The binder covered a largely helical face of the addiction module toxin RelE from the Patescibacteria group. This surface combined two phenylalanines and the N-terminal methionine with lysines, aspartates and small polar residues.

The target sequence was: MTYQIQVQKSAKKQLDKIPSIYRSKIGKAIDSLAFDPFQGKKLEGELRGNYSIRVWPYRIIYQIYKKELIVLIIEVGHRQGIY

The starting design, a 94-residue minibinder, was: NDKAYYRLLRKVLRVAKKALSLAEKGKFDEALKVIKDLIRKNPNLSVPVYFFLANVFVFAKSEKYVEKYLSWIRSIGKPKVADKVAKRLKKMRE

Co-folded model of the target and the binder:
């Protein structure tokens, strides 16, 4: 009934570099996507097919696979570095 | 602090499973009651959890009870939560 969270290898490496004071907030935001992946902003243009949520100063970019009930975390990075 | 957060999420999952089982048996009022009880005992639940609980009635194919649930959320003073859930249900169906 909830979505399964899967984290791309590159996003996991990005998470490992994030200071620990932010990791709990990011983890809770990712967990909330298992309950509601449609809370994020649908991205357009070059990033079409992706969604984002903000956990200041970071942004999480993800994809939703509705049939499989999967949320794929693509990127977790500083807002200025995600495009 | 994290232990309490995850304990609450596990309770949400247990209540949702019970509510879905009831709704699949046609016991929609009972399903709605267990959801209402969870929300009353936990007034600070996040919007994602409210959206998740609405899906009990989506999976049980009862639009009537989706609307009853949203109407009840409005009646307990949370119309903005109900509006956000409705928007996300629409996005899910697109």
């Amino acid at each position: 009934m909830t979505y399964q969270i899967q984290v791309q290898k590159s996003a996991k490496k990005q998470l490992d570099k994030i200071p620990s004071i932010y990791r709990s907030k990011i983890g809770k935001a990712i967990d909330s996507l298992a309950f509601d992946p449609f809370q994020g902003k649908k991205l357009e243009g070059e990033l079409r097919g992706n969604y984002s949520i903000r956990v200041w100063p970071y942004r999480i970019i993800y994809q939703i696979y509705k049939k499989e009930l999967i949320v794929l975390i693509i990127e977790v990075g500083h807002r200025q570095g995600i495009y | 602090n994290d232990k309490a957060y995850y304990r609450l999420l596990r309770k949400v999952l247990r209540v949702a499973k019970k509510a879905l089982s009831l709704a699949e048996k046609g016991k929609f009022d009972e399903a709605l009651k267990v959801i209402k009880d969870l929300i009353r005992k936990n007034p600070n639940l996040s919007v994602p959890v409210y959206f998740f609980l609405a899906n009990v009635f989506v999976f049980a194919k009862s639009e009537k009870y989706v609307e009853k649930y949203l109407s009840w959320i409005r009646s307990i003073g949370k119309p903005k939560v109900a509006d956000k859930v409705a928007k996300r249900l629409k996005k899910m169906r697109e």

Nothing was tested at the bench: all structures and all effects on binding were computed. Each candidate was built on the best design so far, termed the parent sequence, and compared with it.

The first candidate combined A16E in helix 1 with P48D in helix 3. A16 had made no steady contact, whereas P48 had rested against target S32 and D36. With these mutations, the target was predicted to be held far more weakly. No reliable binding arrangement emerged, possibly because an aspartate at position 48 would be repelled by target D36.

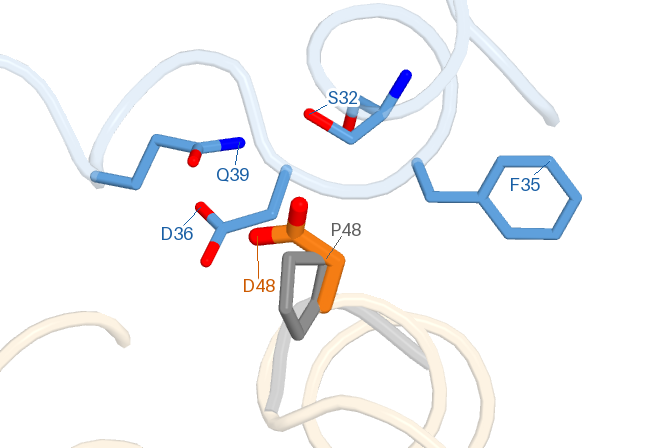
P48D overlaid on the parent's pose near target S32, F35, D36 and Q39, with the old side chain gray, the new one orange and target residues blue. Here and below, any dashes link polar atoms that lie close in one sampled model; the description keeps to bonds found in a majority of the models.

K91L and M92Y altered two helix 5 residues that lay against target F38. K91 had also hydrogen-bonded to the backbone of target F38 and G40, and the backbone of M92 to target K66. The predicted outcome was a large loss of binding, with no dependable model of the complex. Leucine cannot supply lysine's side-chain hydrogen bonds, which may have contributed.

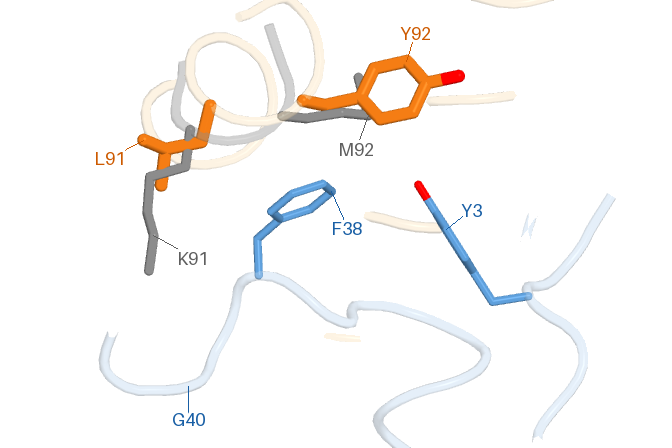
M92Y and K91L near target Y3, F38 and G40.

In the next candidate, F59L replaced a helix 3 ring lying on target M1, and E94R replaced the terminal residue, whose backbone bonded to target K66. Modelled binding was worse than that of the parent sequence. L59 still met target M1, which gained contact with binder A16 and lost it with V56, while R94 only grazed target K66. A positive charge may have been unwelcome beside that lysine.

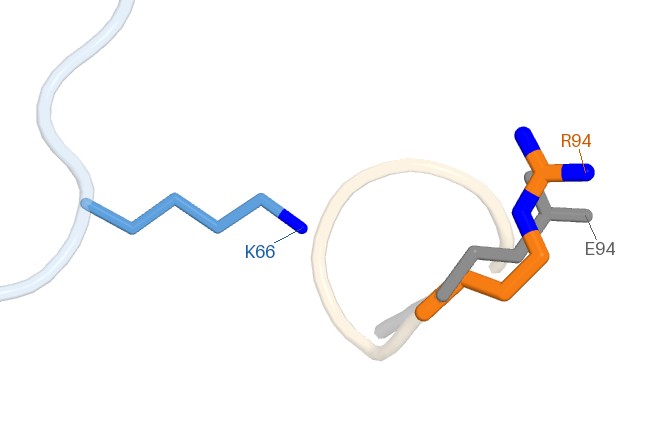
E94R beside target K66.

Y6K, L13Y, F51R and E94I were introduced together. Y6 had hydrogen-bonded to target D31, L13 had leaned on target F35, F51 had covered target D36 and F38, and E94 had reached target K66. Predicted binding worsened sharply, and the binder could not be placed with confidence. Exchanging two interface rings for flexible, charged chains was a plausible cause, although no mutation could be singled out.

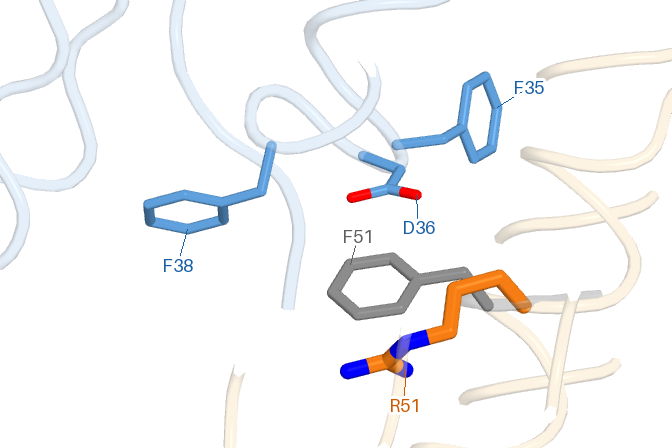
F51R near target F35, D36 and F38.

D2S and Y5N changed two helix 1 partners of target K28: D2 had formed a salt bridge with it, and Y5 had lain against it. The computed verdict was a heavy loss, with the binder's position left uncertain. The lysine was probably deprived of both a countercharge and a broad surface for its aliphatic stem.

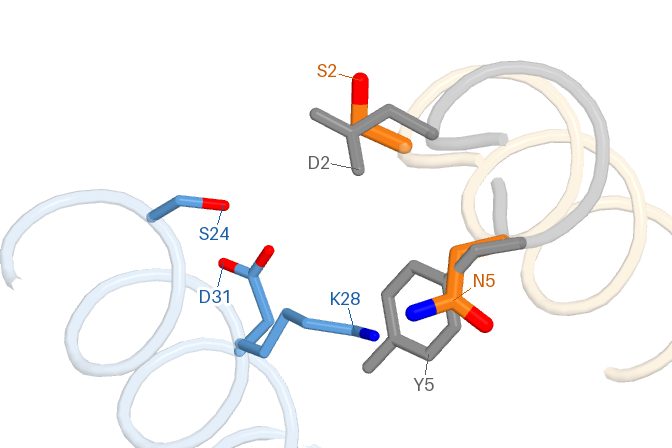
D2S and Y5N near target S24, K28 and D31.

Another candidate carried P48Q, F52L, N55L and M92V. P48 had contacted target S32 and D36, F52 had spanned target M1, T2 and F35, N55 had brushed target M1, and M92 had met target F38 and K66. Had these been adopted, the expected hold on the target would have been far weaker. No convincing complex formed, perhaps because the smaller side chains at 52 and 92 left hydrophobic surface uncovered.

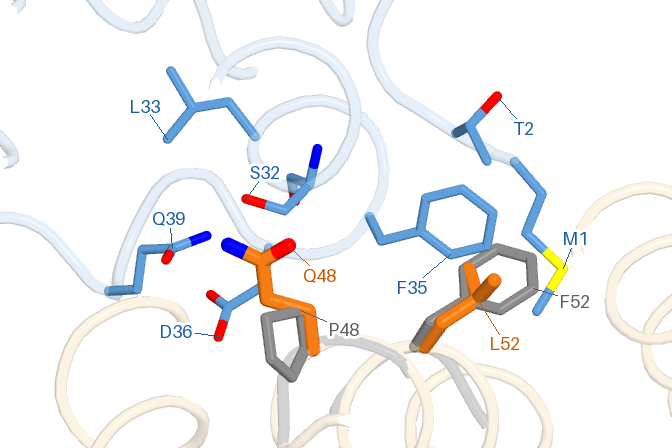
F52L and P48Q overlaid on the parent's pose near target M1, T2, S32, F35 and D36.

P48Y and F52M revisited the proline beside target S32 and D36 and the ring over target M1, T2 and F35. The outcome was a steep fall in predicted binding, without a trustworthy pose. Flexible methionine may have been a poor substitute for the flat ring, but its effect could not be separated from that of Y48.

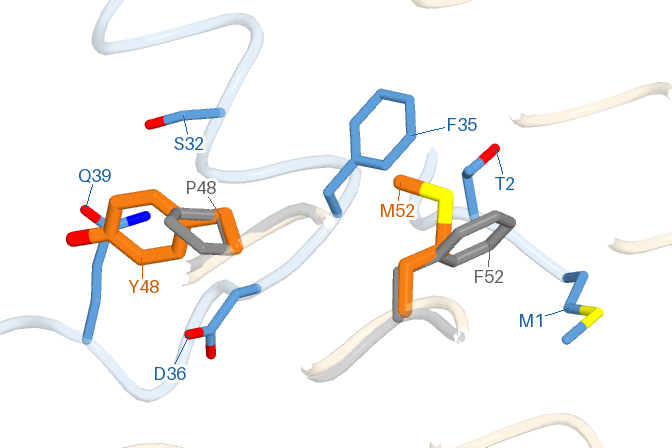
F52M and P48Y overlaid on the parent's pose near target M1, T2, S32, F35 and D36.

P48W was then paired with F59Y, at positions that had touched target S32 and D36, and target M1, respectively. Modelled binding was better than that of the parent sequence, and this candidate replaced it. W48 kept the proline's contacts and extended to target F35 and Q39, while Y59 stayed on target M1. Binder D2 now packed against target K28, V12 against target F35, and A16, in place of V56, against target M1. The broad indole may have helped, although the tyrosine could equally have been responsible.

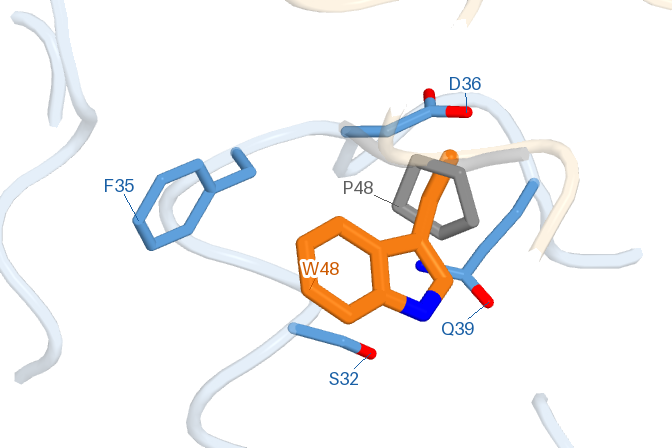
P48W among target S32, F35, D36 and Q39.

Y5L and F52Y followed. In the new parent sequence, Y5 lay along target K28 and hydrogen-bonded to its backbone, while F52 still spanned target M1, T2 and F35. Binding was predicted to deteriorate greatly, and no secure placement was found. Leucine lacks tyrosine's ring and hydroxyl, and an added hydroxyl at 52 may have fitted poorly in largely nonpolar surroundings.

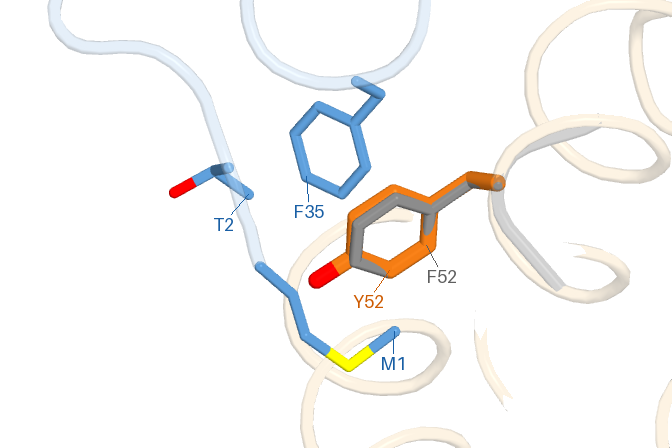
F52Y overlaid on the parent's pose near target M1, T2 and F35.

D2Y and E94Y placed tyrosines at both ends of the binder. D2 had hydrogen-bonded to target S24 and paired with target K28, and the backbone of E94 had bonded to target K66. The computed verdict was a large loss, with no well-defined complex. Removing two acids near target lysines probably cost electrostatic attraction.

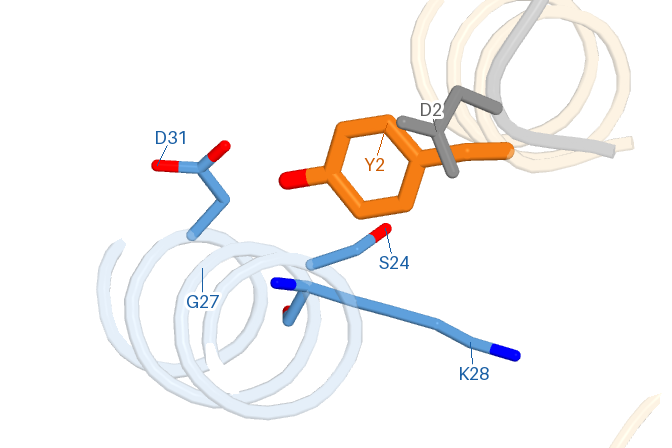
D2Y near target S24, G27, K28 and D31.

The next candidate combined V12A, W48P, A54L and R88S. V12 had touched target F35, W48 had covered target S32, F35, D36 and Q39, and A54 had no steady contact. R88, in helix 5, had formed a salt bridge with target D36 and lain against target F38 and Q39. With these mutations, the target was predicted to be held more tightly, and all four were carried into the parent sequence.

The restored P48 touched only target S32, and neither A12 nor L54 made steady contact. S88 hydrogen-bonded to target D36 and stayed against target F38. E94 gained a salt bridge with target K42, while A16 left target M1. The contacts did not readily explain the gain, though a shorter residue at 88 may have let helix 5 settle better. Tryptophan at 48 was evidently dispensable in this setting.

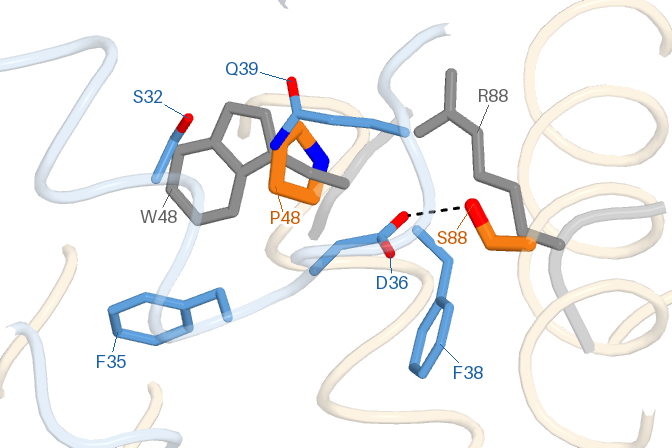
W48P and R88S near target S32, F35, D36, F38 and Q39.

P48L and E94D changed the proline on target S32 and the glutamate linking target K42 and K66. The predicted outcome was a severe loss of binding, with no credible pose. Aspartate kept the charge but may have been too short to reach target K42; the leucine could also have been responsible.

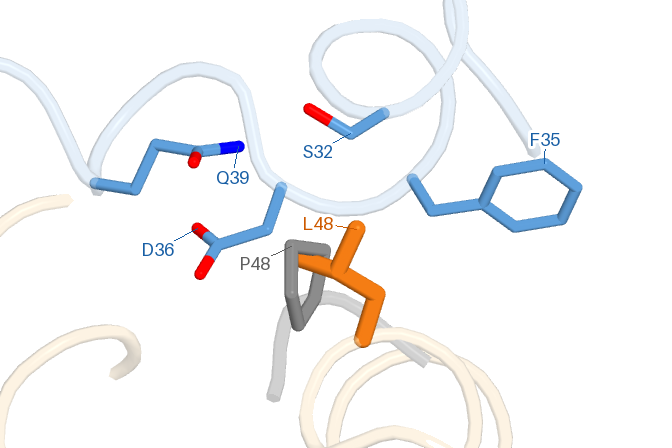
P48L near target S32, F35, D36 and Q39.

Y6E, P48K, S88I and K91L came next. P48 had touched target S32, and the others had formed hydrogen bonds: Y6 to target D31, S88 to target D36, and K91 to the backbone of target F38 and G40. Modelled binding was far worse than that of the parent sequence, and the complex was unresolved. Lost hydrogen-bond donors and a glutamate facing target D31 were likely contributors.

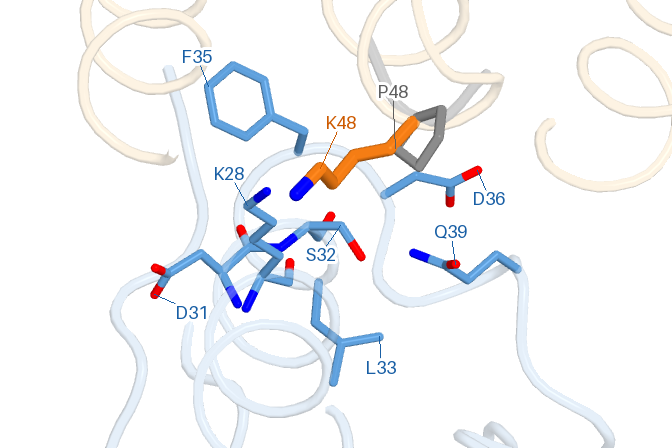
P48K overlaid on the parent's pose near target D31, S32, F35 and D36.

Y6W, Y59M, M92V and E94D altered the contacts with target D31, M1, F38 and K42, respectively. Predicted binding worsened greatly, leaving no reliable arrangement. The mutations broadly preserved chemical character, suggesting that shape and reach mattered at one or more of these sites.

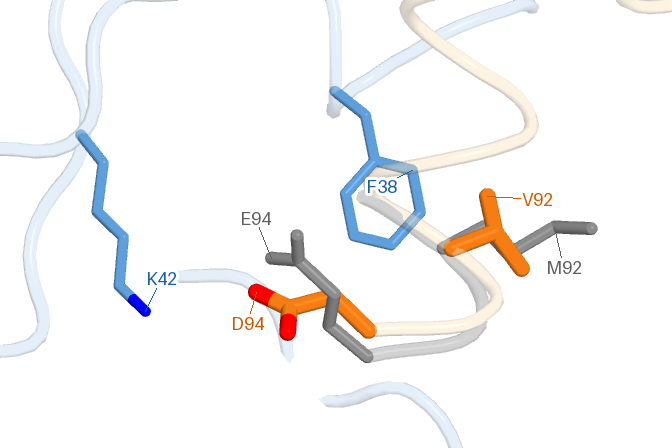
M92V and E94D near target F38 and K42.

Y5M, Y6H, F52M and Y59H replaced four rings that had met target K28 (Y5), D31 (Y6), M1, T2 and F35 (F52), and M1 (Y59). The computed verdict was a loss. M5 and H6 made no steady contact, and D2 lost its bond to target S24. M52 kept target T2 and F35 but not M1, H59 remained on target M1, and P48 gained target F35. Methionine at 52 was thus compatible with a modelled complex, and the loss may have arisen largely from loosening of helix 1.

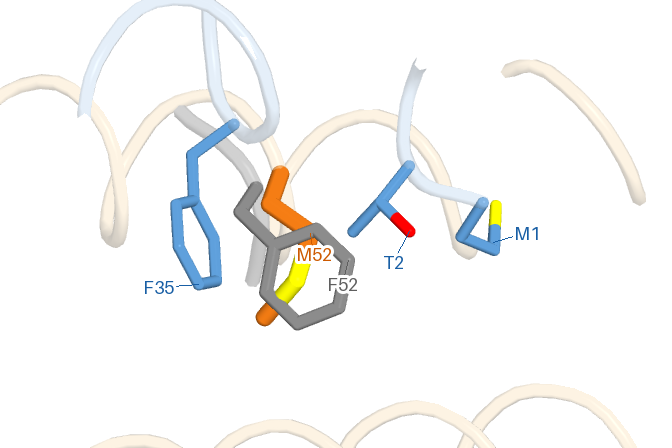
F52M near target M1, T2 and F35.

Y6F, L13F, P48V and F52E changed residues that had contacted target D31, F35, S32, and the M1, T2 and F35 patch, respectively. Had they been adopted, the expected hold on the target would have been far weaker. No dependable pose was obtained. F6 lacked a hydroxyl for target D31, and E52 would have brought charge into a hydrophobic patch, either of which could have contributed.

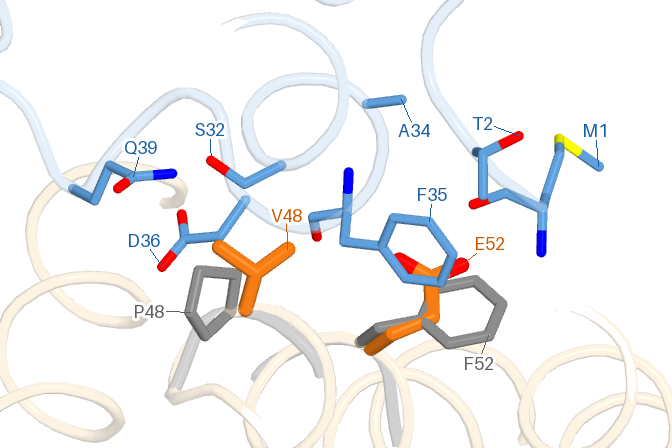
P48V and F52E overlaid on the parent's pose near target M1, T2, S32, F35 and D36.

The best design carried V12A, A54L, F59Y and R88S relative to the start. It was predicted to bind far better, through a confidently modelled interface.

Its sequence was: NDKAYYRLLRKALRVAKKALSLAEKGKFDEALKVIKDLIRKNPNLSVPVYFFLLNVFVYAKSEKYVEKYLSWIRSIGKPKVADKVAKSLKKMRE

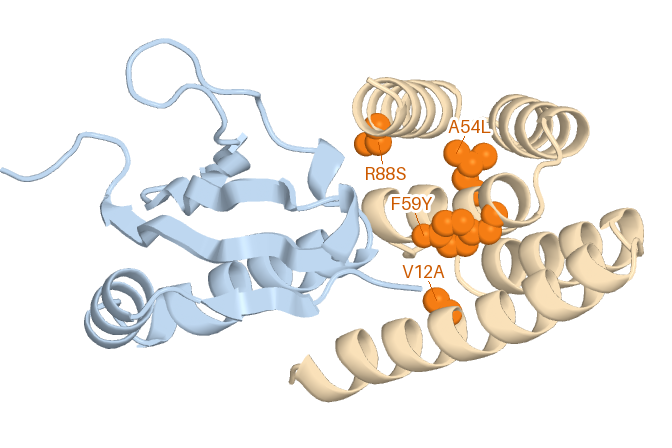
The whole final complex, with the target pale blue, the binder pale orange and side chains that differ from the start as orange spheres.

Because mutations always came in groups, preferences at single positions remained inferences. The predictions favored hydrophobic cover for three target residues: binder L9, L13 and F52 on F35, binder F51 and M92 on F38, and binder F52 and Y59 on M1. Around these, they favored acids at binder positions 2 and 94 facing target K28 and K42, tyrosines at 5 and 6 for target K28 and D31, serine at 88 for target D36, and lysine at 91 for the target backbone at F38 and G40. Position 48 accommodated proline or tryptophan, whereas every candidate with another residue there fared far worse. The predictions argued against placing like charges together, putting charge on the hydrophobic patches, replacing the rings at 5, 6 and 52, and shortening or removing the terminal glutamate side chain.